# Designing a minibinder for a Saccharibacteria protein adenylyltransferase

Target, a protein adenylyltransferase from Candidatus Saccharibacteria (possibly a single domain): MHNRLGITTANELARAEKATAATMTTAILENVEPNSWKPSLLRDLHYKLFGQIYSWTGECRTAEIGKGTSHSAAAEHVTTQVETVLDALEQERQHWNPRTTAVLDRLAHYYSELNAIHPFREGNGRTIRLFLSLLTNHYGWWLDWTAMTAEENV

Starting binder, 92 residues: MSEKEKAREEYVEELTDLLREAGFDPEYAFIRIPDDDDDDFDDANILVLYEPDPDDREEYENGEPPSRKELLAHGKVVSKIISEFLERRKKQ

Backbone model:
């Protein structure tokens, strides 16, 4: 995979990516306080997490649509899908009751919807989890993903 | 009750007890574990609300969230408790 660091082995690239993303995740949680939860934030977080490693970060993937189709059309299709989901999130969160477990089910729903769209070439899960963590932090909540990242647990 | 449902209840109860022992109020800690019927998702999401000082509860409930620093300190404790819990279960 092409990368800004000149790393040629998959194992070394994966380790560099993991270490960089972990460092950037901590820095973002400490320093970024968003005031909107729109597709541009999702792209910005992706760029912040992975921009030191990949040149294509912060840009939605193009959909597979036959040869000759412009990148602009494909990228707009993915962007529109993300926008639709995040518009629904924006409307729904205005009515969230923080004292019920129902919010957790809705967060899981939005995680699944965004993950299924798969807006980026790589790094979707980490970007979407960070996006949702920043949203819950905005409400004064801590959303913990520790159990999710343990591949063999629960 | 099935063995699966019993195991899920024990998982939630044990984790809730660990959080309570660390000072988190169970009324402000919500635990979600993926439905077993959805086996293609190995995801568990645990939402733990910041536990306000009892004297500050009304302000918190009226939309006065903790500072970012307080929330991150809170989150580090929660993540450590969950990590240690998961490690203990792996050794079973």
């Amino acid at each position: 995979m092409h990368n800004r660091l000149g790393i040629t082995t998959a194992n070394e690239l994966a380790r560099a990516e993991k270490a960089t993303a972990a460092t950037m995740t901590t820095a973002i949680l400490e320093n970024v306080e968003p005031n909107s939860w729109k597709p541009s934030l999702l792209r910005d977080l992706h760029y912040k997490l992975f921009g030191q490693i990949y040149s294509w970060t912060g840009e939605c993937r193009t959909a597979e649509i036959g040869k000759g189709t412009s990148h602009s059309a494909a990228a707009e299709h993915v962007t529109t899908q993300v926008e639709t989901v995040l518009d629904a999130l924006e409307q729904e969160r205005q009515h969230w009751n923080p004292r019920t477990t129902a919010v957790l089910d809705r967060l899981a729903h939005y995680y699944s919807e965004l993950n299924a769209i798969h807006p980026f070439r790589e790094g979707n899960g980490r970007t979407i989890r960070l996006f949702l963590s920043l949203l819950t932090n905005h409400y004064g909540w801590w959303l913990d993903w520790t159990a999710m990242t343990a591949e063999e647990n629960v | 009750m099935s063995e699966k449902e019993k195991a899920r209840e024990e998982y939630v109860e044990e984790l809730t007890d660990l959080l309570r022992e660390a000072g988190f109020d169970p009324e402000y800690a919500f635990i979600r574990i993926p439905d077993d019927d959805d086996d293609d998702f190995d995801d568990a999401n645990i939402l733990v609300l910041y536990e306000p000082d009892p004297d500050d509860r009304e302000e918190y409930e009226n939309g006065e969230p903790p500072s970012r620093k307080e929330l991150l300190a809170h989150g580090k404790v929660v993540s450590k408790i969950i990590s240690e819990f998961l490690e203990r279960r792996k050794k079973q």

The site on the target includes a strand, W142 to D144, and nearby helices and loops bearing L29 to E33, R99 to A108, and N137. The starting binder meets it mainly with two strands and its second helix. All structures and binding effects described here are computed, and none is measured.

## Step 1

Q: What does L47N/S79R do to the starting binder?

A: The pair is computed to be strongly unfavorable. Binder L47, on the second strand, originally packs against target L104 and L143, while S79, on the second helix, hydrogen-bonds to target D144. The variant has no reliable docked position, so its contacts are unknown. Either losing a nonpolar side chain or crowding in an arginine could be responsible.

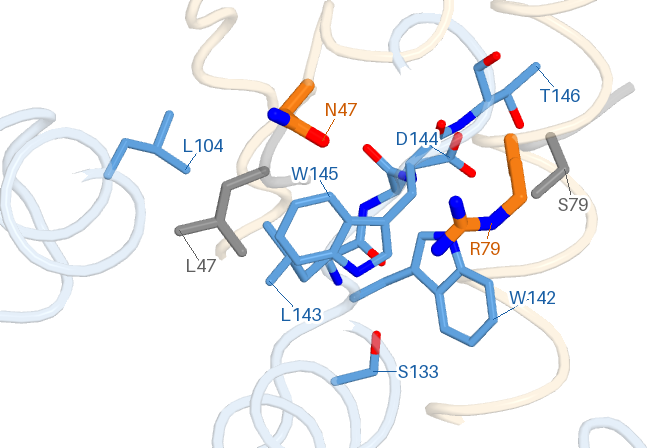
L47N/S79R overlaid on the earlier pose near target L104, L143 and D144, with old side chains gray, new ones orange and target residues blue. These views use one predicted model apiece and draw its polar contacts as dashes; the text counts only contacts that most of the models share.

## Step 2

Q: How does L49M/G75F fare?

A: This combination is computed to be highly unfavorable. On the binder's second strand, M49 keeps leucine's contact with target W141 and adds V103 and L104. In the helix, F75 presses on target W142, which glycine only grazed, and binder L71 loses target N137, G140 and W141. The ring may wedge the helix away, though the two mutations are not separated here.

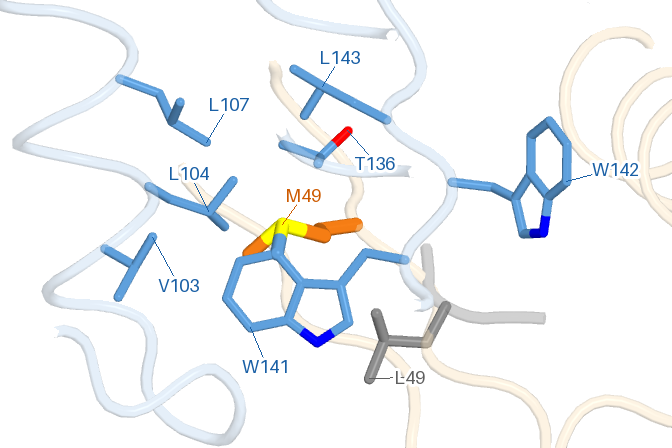
L49M near target V103, L104 and W141, with the old binder overlaid on the new pose.

## Step 3

Q: What happens with E51Q/R68K?

A: The change is computed to be favorable, and this variant becomes the current lead. Binder loop residue E51 has no stable contact, whereas Q51 rests against target P98 and W141, perhaps because a neutral amide is easier to bury. In the helix, K68 keeps arginine's hydrogen bond to the target's L29 backbone, drops the one to V32 and forms a salt bridge with E33. Binder D53 also pairs with target R99, and binder L49 reaches target L107. Neither mutation can be credited alone.

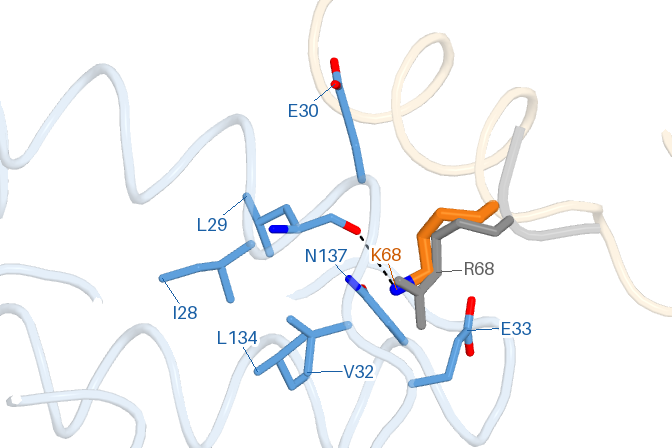
R68K beside target L29, V32 and E33.

## Step 4

Q: What is the effect of L47W/V78W?

A: Against the current lead, it is computed to be unfavorable. Binder W47 retains leucine's contacts with target L104, A108 and W145 and adds Y111. Helix residue W78 lies on target W142 and D144, as valine does, while binder P66 loses target G140. The extra bulk may disturb the fit.

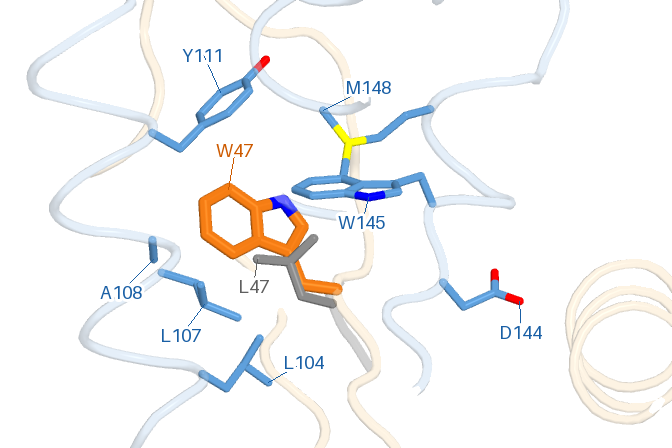
L47W among target L104, A108, Y111 and W145.

## Step 5

Q: How does I46V compare?

A: It is computed to be neutral, so the current lead stays. In this binder loop, isoleucine just brushes target D144 and A147. The shorter valine settles against A147, with no evident benefit.

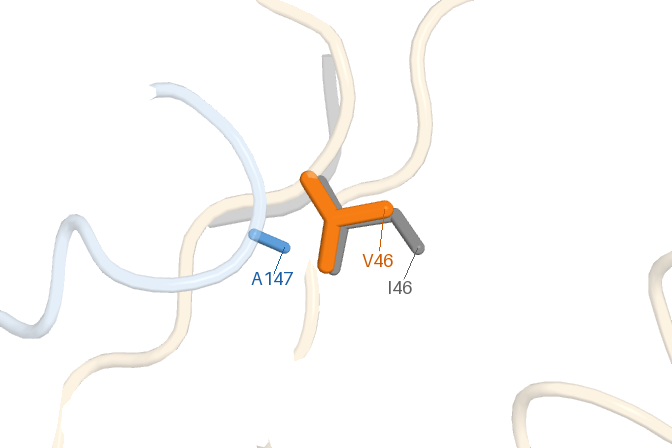
I46V next to target A147.

## Step 6

Q: What does L47Y do?

A: The mutation is computed to be unfavorable. Binder Y47 keeps target L104 and A108 but trades W145 for M148. Together with step 4, this suggests that a rigid aromatic ring fits the nonpolar patch less well than leucine.

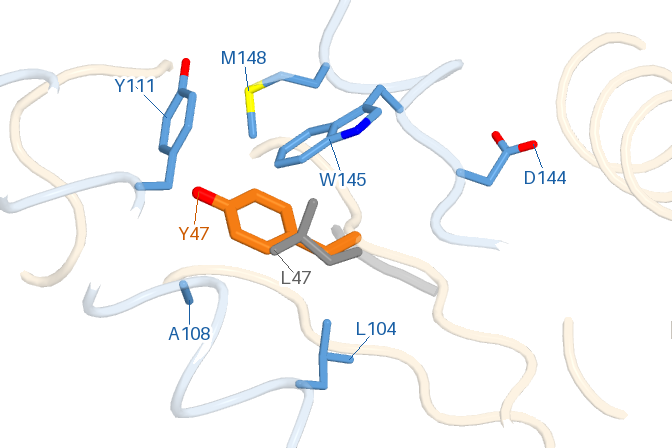
L47Y near target L104, A108, W145 and M148.

## Step 7

Q: What comes of Y50E/L71W?

A: The effect is computed to be strongly unfavorable. Binder Y50 makes a backbone hydrogen bond with target W142, which E50 loses. In the helix, W71 gains a hydrogen bond to the target's W141 backbone but gives up leucine's contact with N137. The binder shifts, its V48 loses a backbone bond to target D144, and its L47 leaves target A108 and W145. Disrupted pairing between the binder and target strands is a likely cause, and either mutation could trigger it.

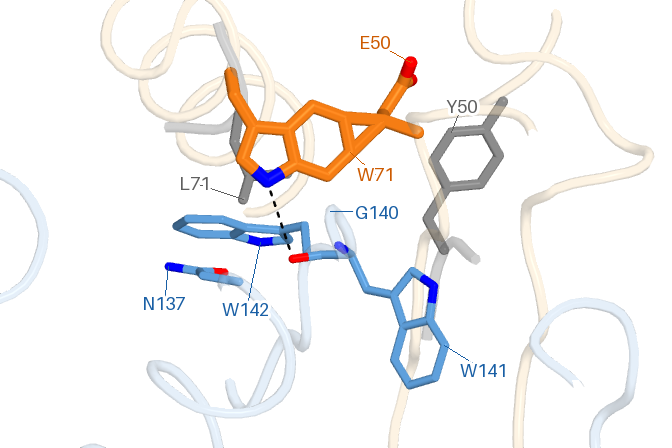
Y50E/L71W beside target N137, G140, W141 and W142.

## Step 8

Q: What about L47I/K68R?

A: Together they are computed to be neutral and are not kept. Binder I47, still aliphatic, holds target L104 and W145 and swaps A108 for M148. R68 regains the hydrogen bond to the target's V32 backbone, but touches E33 without a salt bridge. Binder Q51 loses target P98, and binder D53 its bridge to target R99. Both positions appear to tolerate these close substitutes, unless their effects cancel.

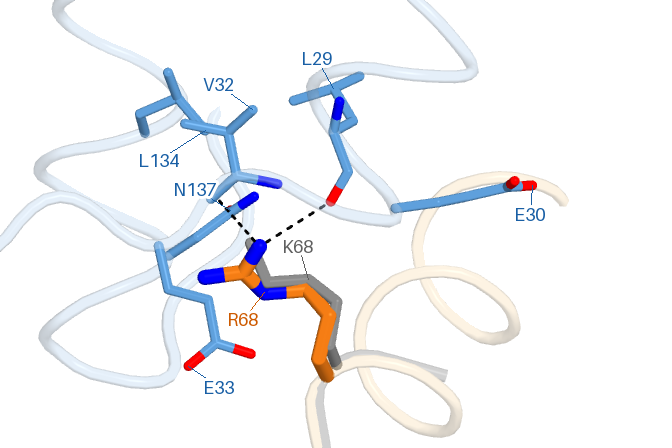
K68R near target L29, V32 and E33.

## Step 9

Q: How does the design respond to L71S/I82R?

A: These helix mutations are computed to be very unfavorable. Binder S71 hydrogen-bonds to the target's W141 backbone but abandons leucine's packing on N137 and G140 to W142. R82 keeps isoleucine's contacts with target D144 and T146, adding a salt bridge to D144 and a hydrogen bond to the W145 backbone. Binder D40 and F41 gain contacts, while Q51, L72 and S79 lose some. The new polar bonds probably cannot replace the lost packing, although neither mutation is tested alone.

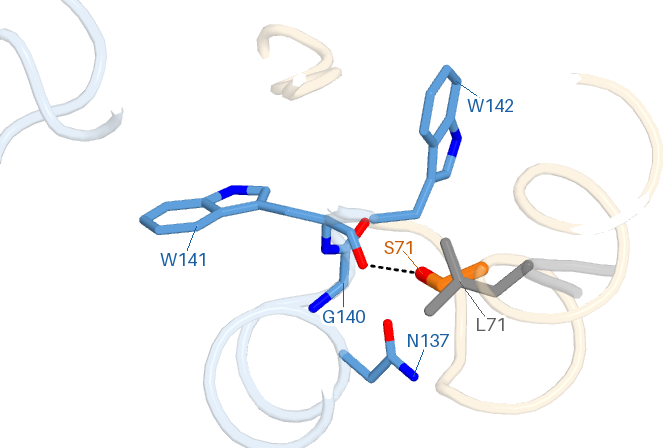
L71S facing target N137, G140, W141 and W142.

## Step 10

Q: What does L72N change?

A: It is computed to be unfavorable. Binder L72 nestles against target L29, E30 and W142, which asparagine hardly reaches. This helix position seems to need a nonpolar side chain to cover the target's leucine and tryptophan.

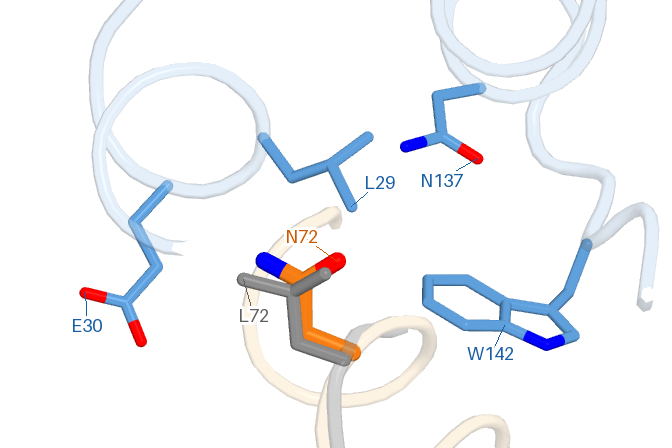
L72N near target L29, E30 and W142.

## Step 11

Q: How does F30R/G75I turn out?

A: The result is computed to be unfavorable. On the binder's first strand, R30 leans on target L104, which phenylalanine only skims in the current lead. I75 meets target W142 more closely than glycine. Binder F24 and F41 gain contacts, but P66 loses target G140, and L71 loses both G140 and W141. The echo of step 2 suggests that bulk at 75 displaces the helix, though both steps include a second mutation.

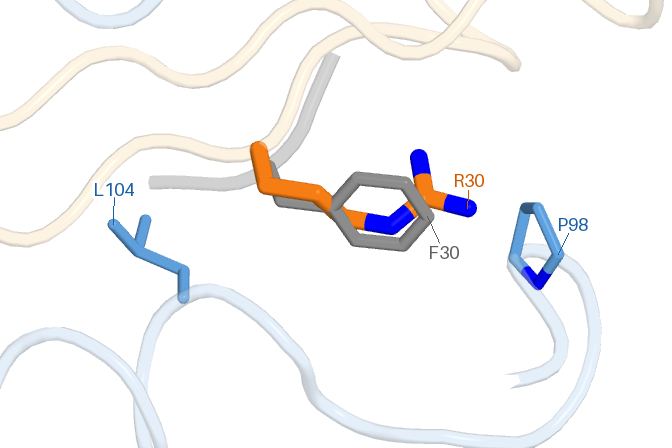
F30R beside target P98 and L104.

## Step 12

Q: What is the outcome of R57E?

A: The charge reversal is computed to be neutral, and the current lead stands. Neither side chain at this binder loop position makes lasting contact with the target, which likely explains the indifference.

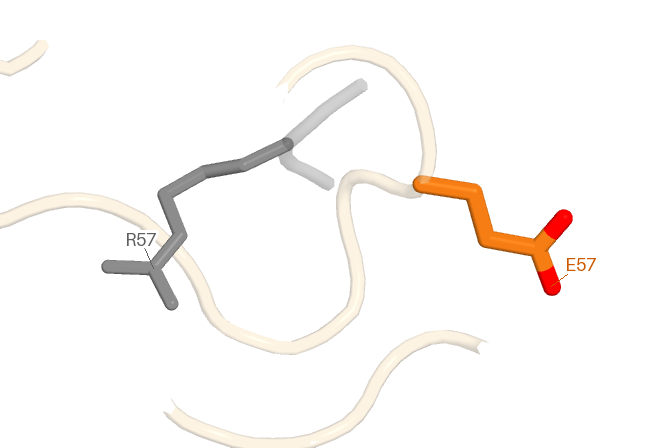
R57E with the old binder overlaid on the new pose and no target residue close enough to draw.

## Step 13

Q: What does L49M do by itself?

A: Alone, it is computed to make no real difference and is not adopted. Binder M49 fills the same largely nonpolar pocket as leucine, formed by target V103, L104, L107, T136, W141 and L143. This points to G75F as the problem in step 2, although that step began from an earlier design.

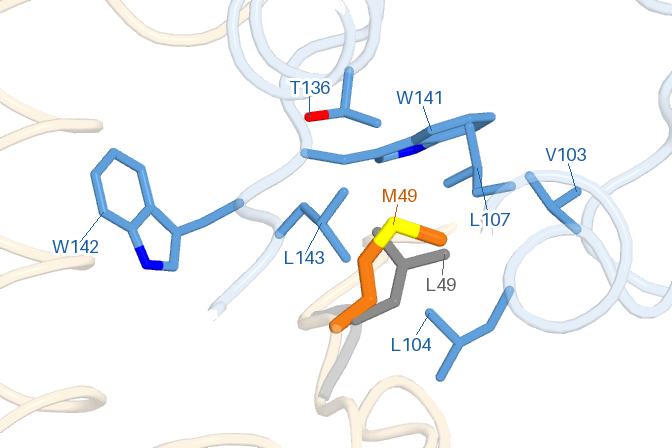
L49M among target V103, L104, L107, T136, W141 and L143.

## Step 14

Q: How does I46M fare?

A: It is computed to be favorable and joins the current lead. Binder M46 lies against target A147, which isoleucine only brushes. Valine makes that contact too, without a gain, so the contact alone does not explain the result. Methionine's longer, flexible chain may simply fit better.

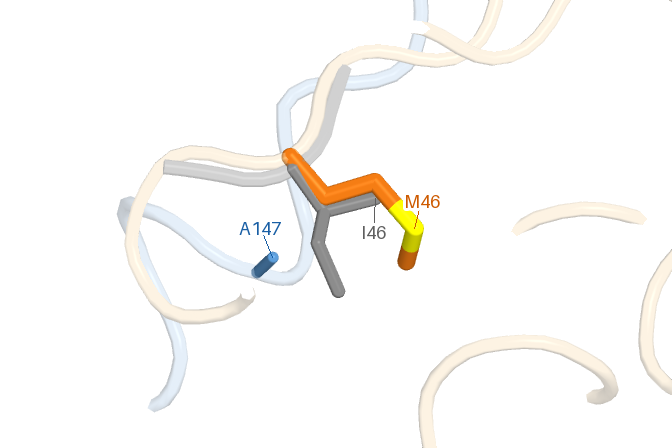
I46M next to target A147.

## Step 15

Q: What follows from A44L?

A: This loop mutation is computed to be unfavorable. Binder A44 lightly touches target A147 and M148, and leucine only skims A147. Binder L47 gains target L143 but loses M148, while binder L49 and Q51 lose target V103 and R99, respectively. The larger side chain may unsettle the adjoining strand.

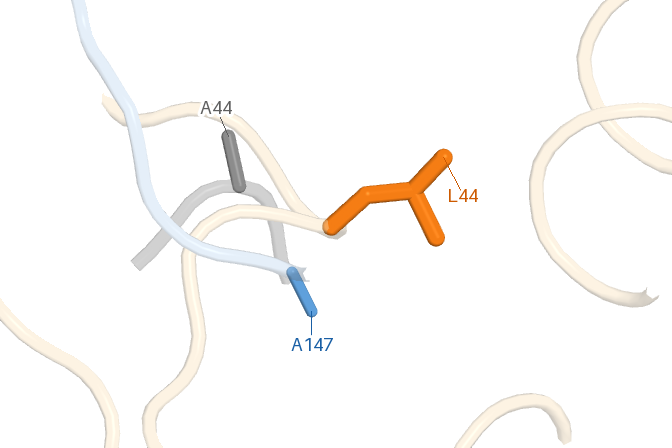
A44L near target A147.

## Step 16

Q: What is the effect of R32K/K90R?

A: The pair is computed to be neutral, leaving the current lead in place. On the binder's first strand, K32 preserves arginine's packing on target L104, D105 and A108 and its salt bridge to D105. At the helix end, R90 forms a bridge to target E151 that lysine lacks, and binder L86 gains target T146. The added bridge may be too exposed to matter.

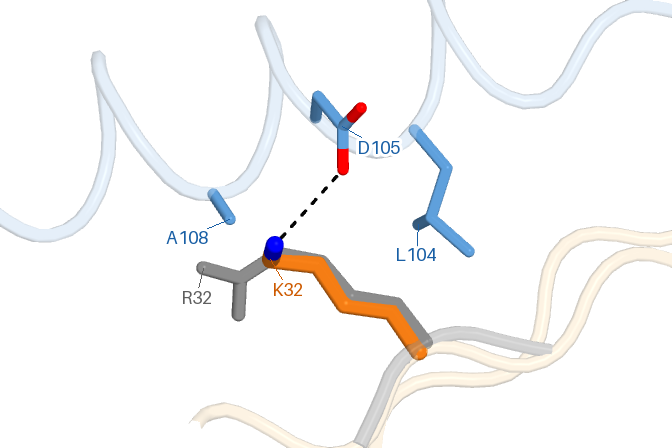
R32K beside target L104, D105 and A108.

## What the target wants

The best design carries I46M/E51Q/R68K. Relative to the start it is computed to be strongly favorable, with a confidently predicted interface.

Final binder: MSEKEKAREEYVEELTDLLREAGFDPEYAFIRIPDDDDDDFDDANMLVLYQPDPDDREEYENGEPPSKKELLAHGKVVSKIISEFLERRKKQ

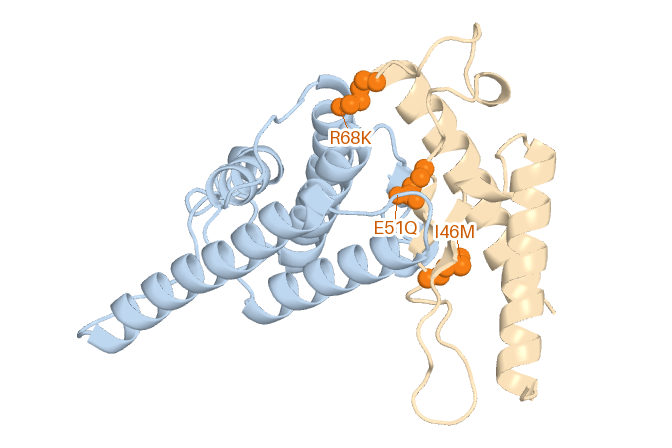
The final complex, with the target pale blue, the binder pale orange and side chains that differ from the start as orange spheres.

The predictions favor a binder whose V48 and Y50 pair through the backbone with target D144 and W142. Alongside them, they favor medium-sized nonpolar side chains: leucine or isoleucine at binder 47 over target L104, leucine or methionine at 49 in the neighboring pocket, and methionine at 46 against target A147. On the helix, they favor leucines at binder 71 and 72 around target W142, and probably glycine at 75.

Around this core, the favored designs have lysine or arginine at binder 32 for target D105 and at binder 68 for the target's L29 backbone. They place binder Q51 and D53 by target R99, and keep binder V78, S79 and I82 near target D144.

The predictions argue against aromatics at binder 47, asparagine at 72 and leucine at 44. Less directly, since these come from paired mutations, they discourage bulk at 75, serine or tryptophan at 71, and anything that breaks the strand pairing.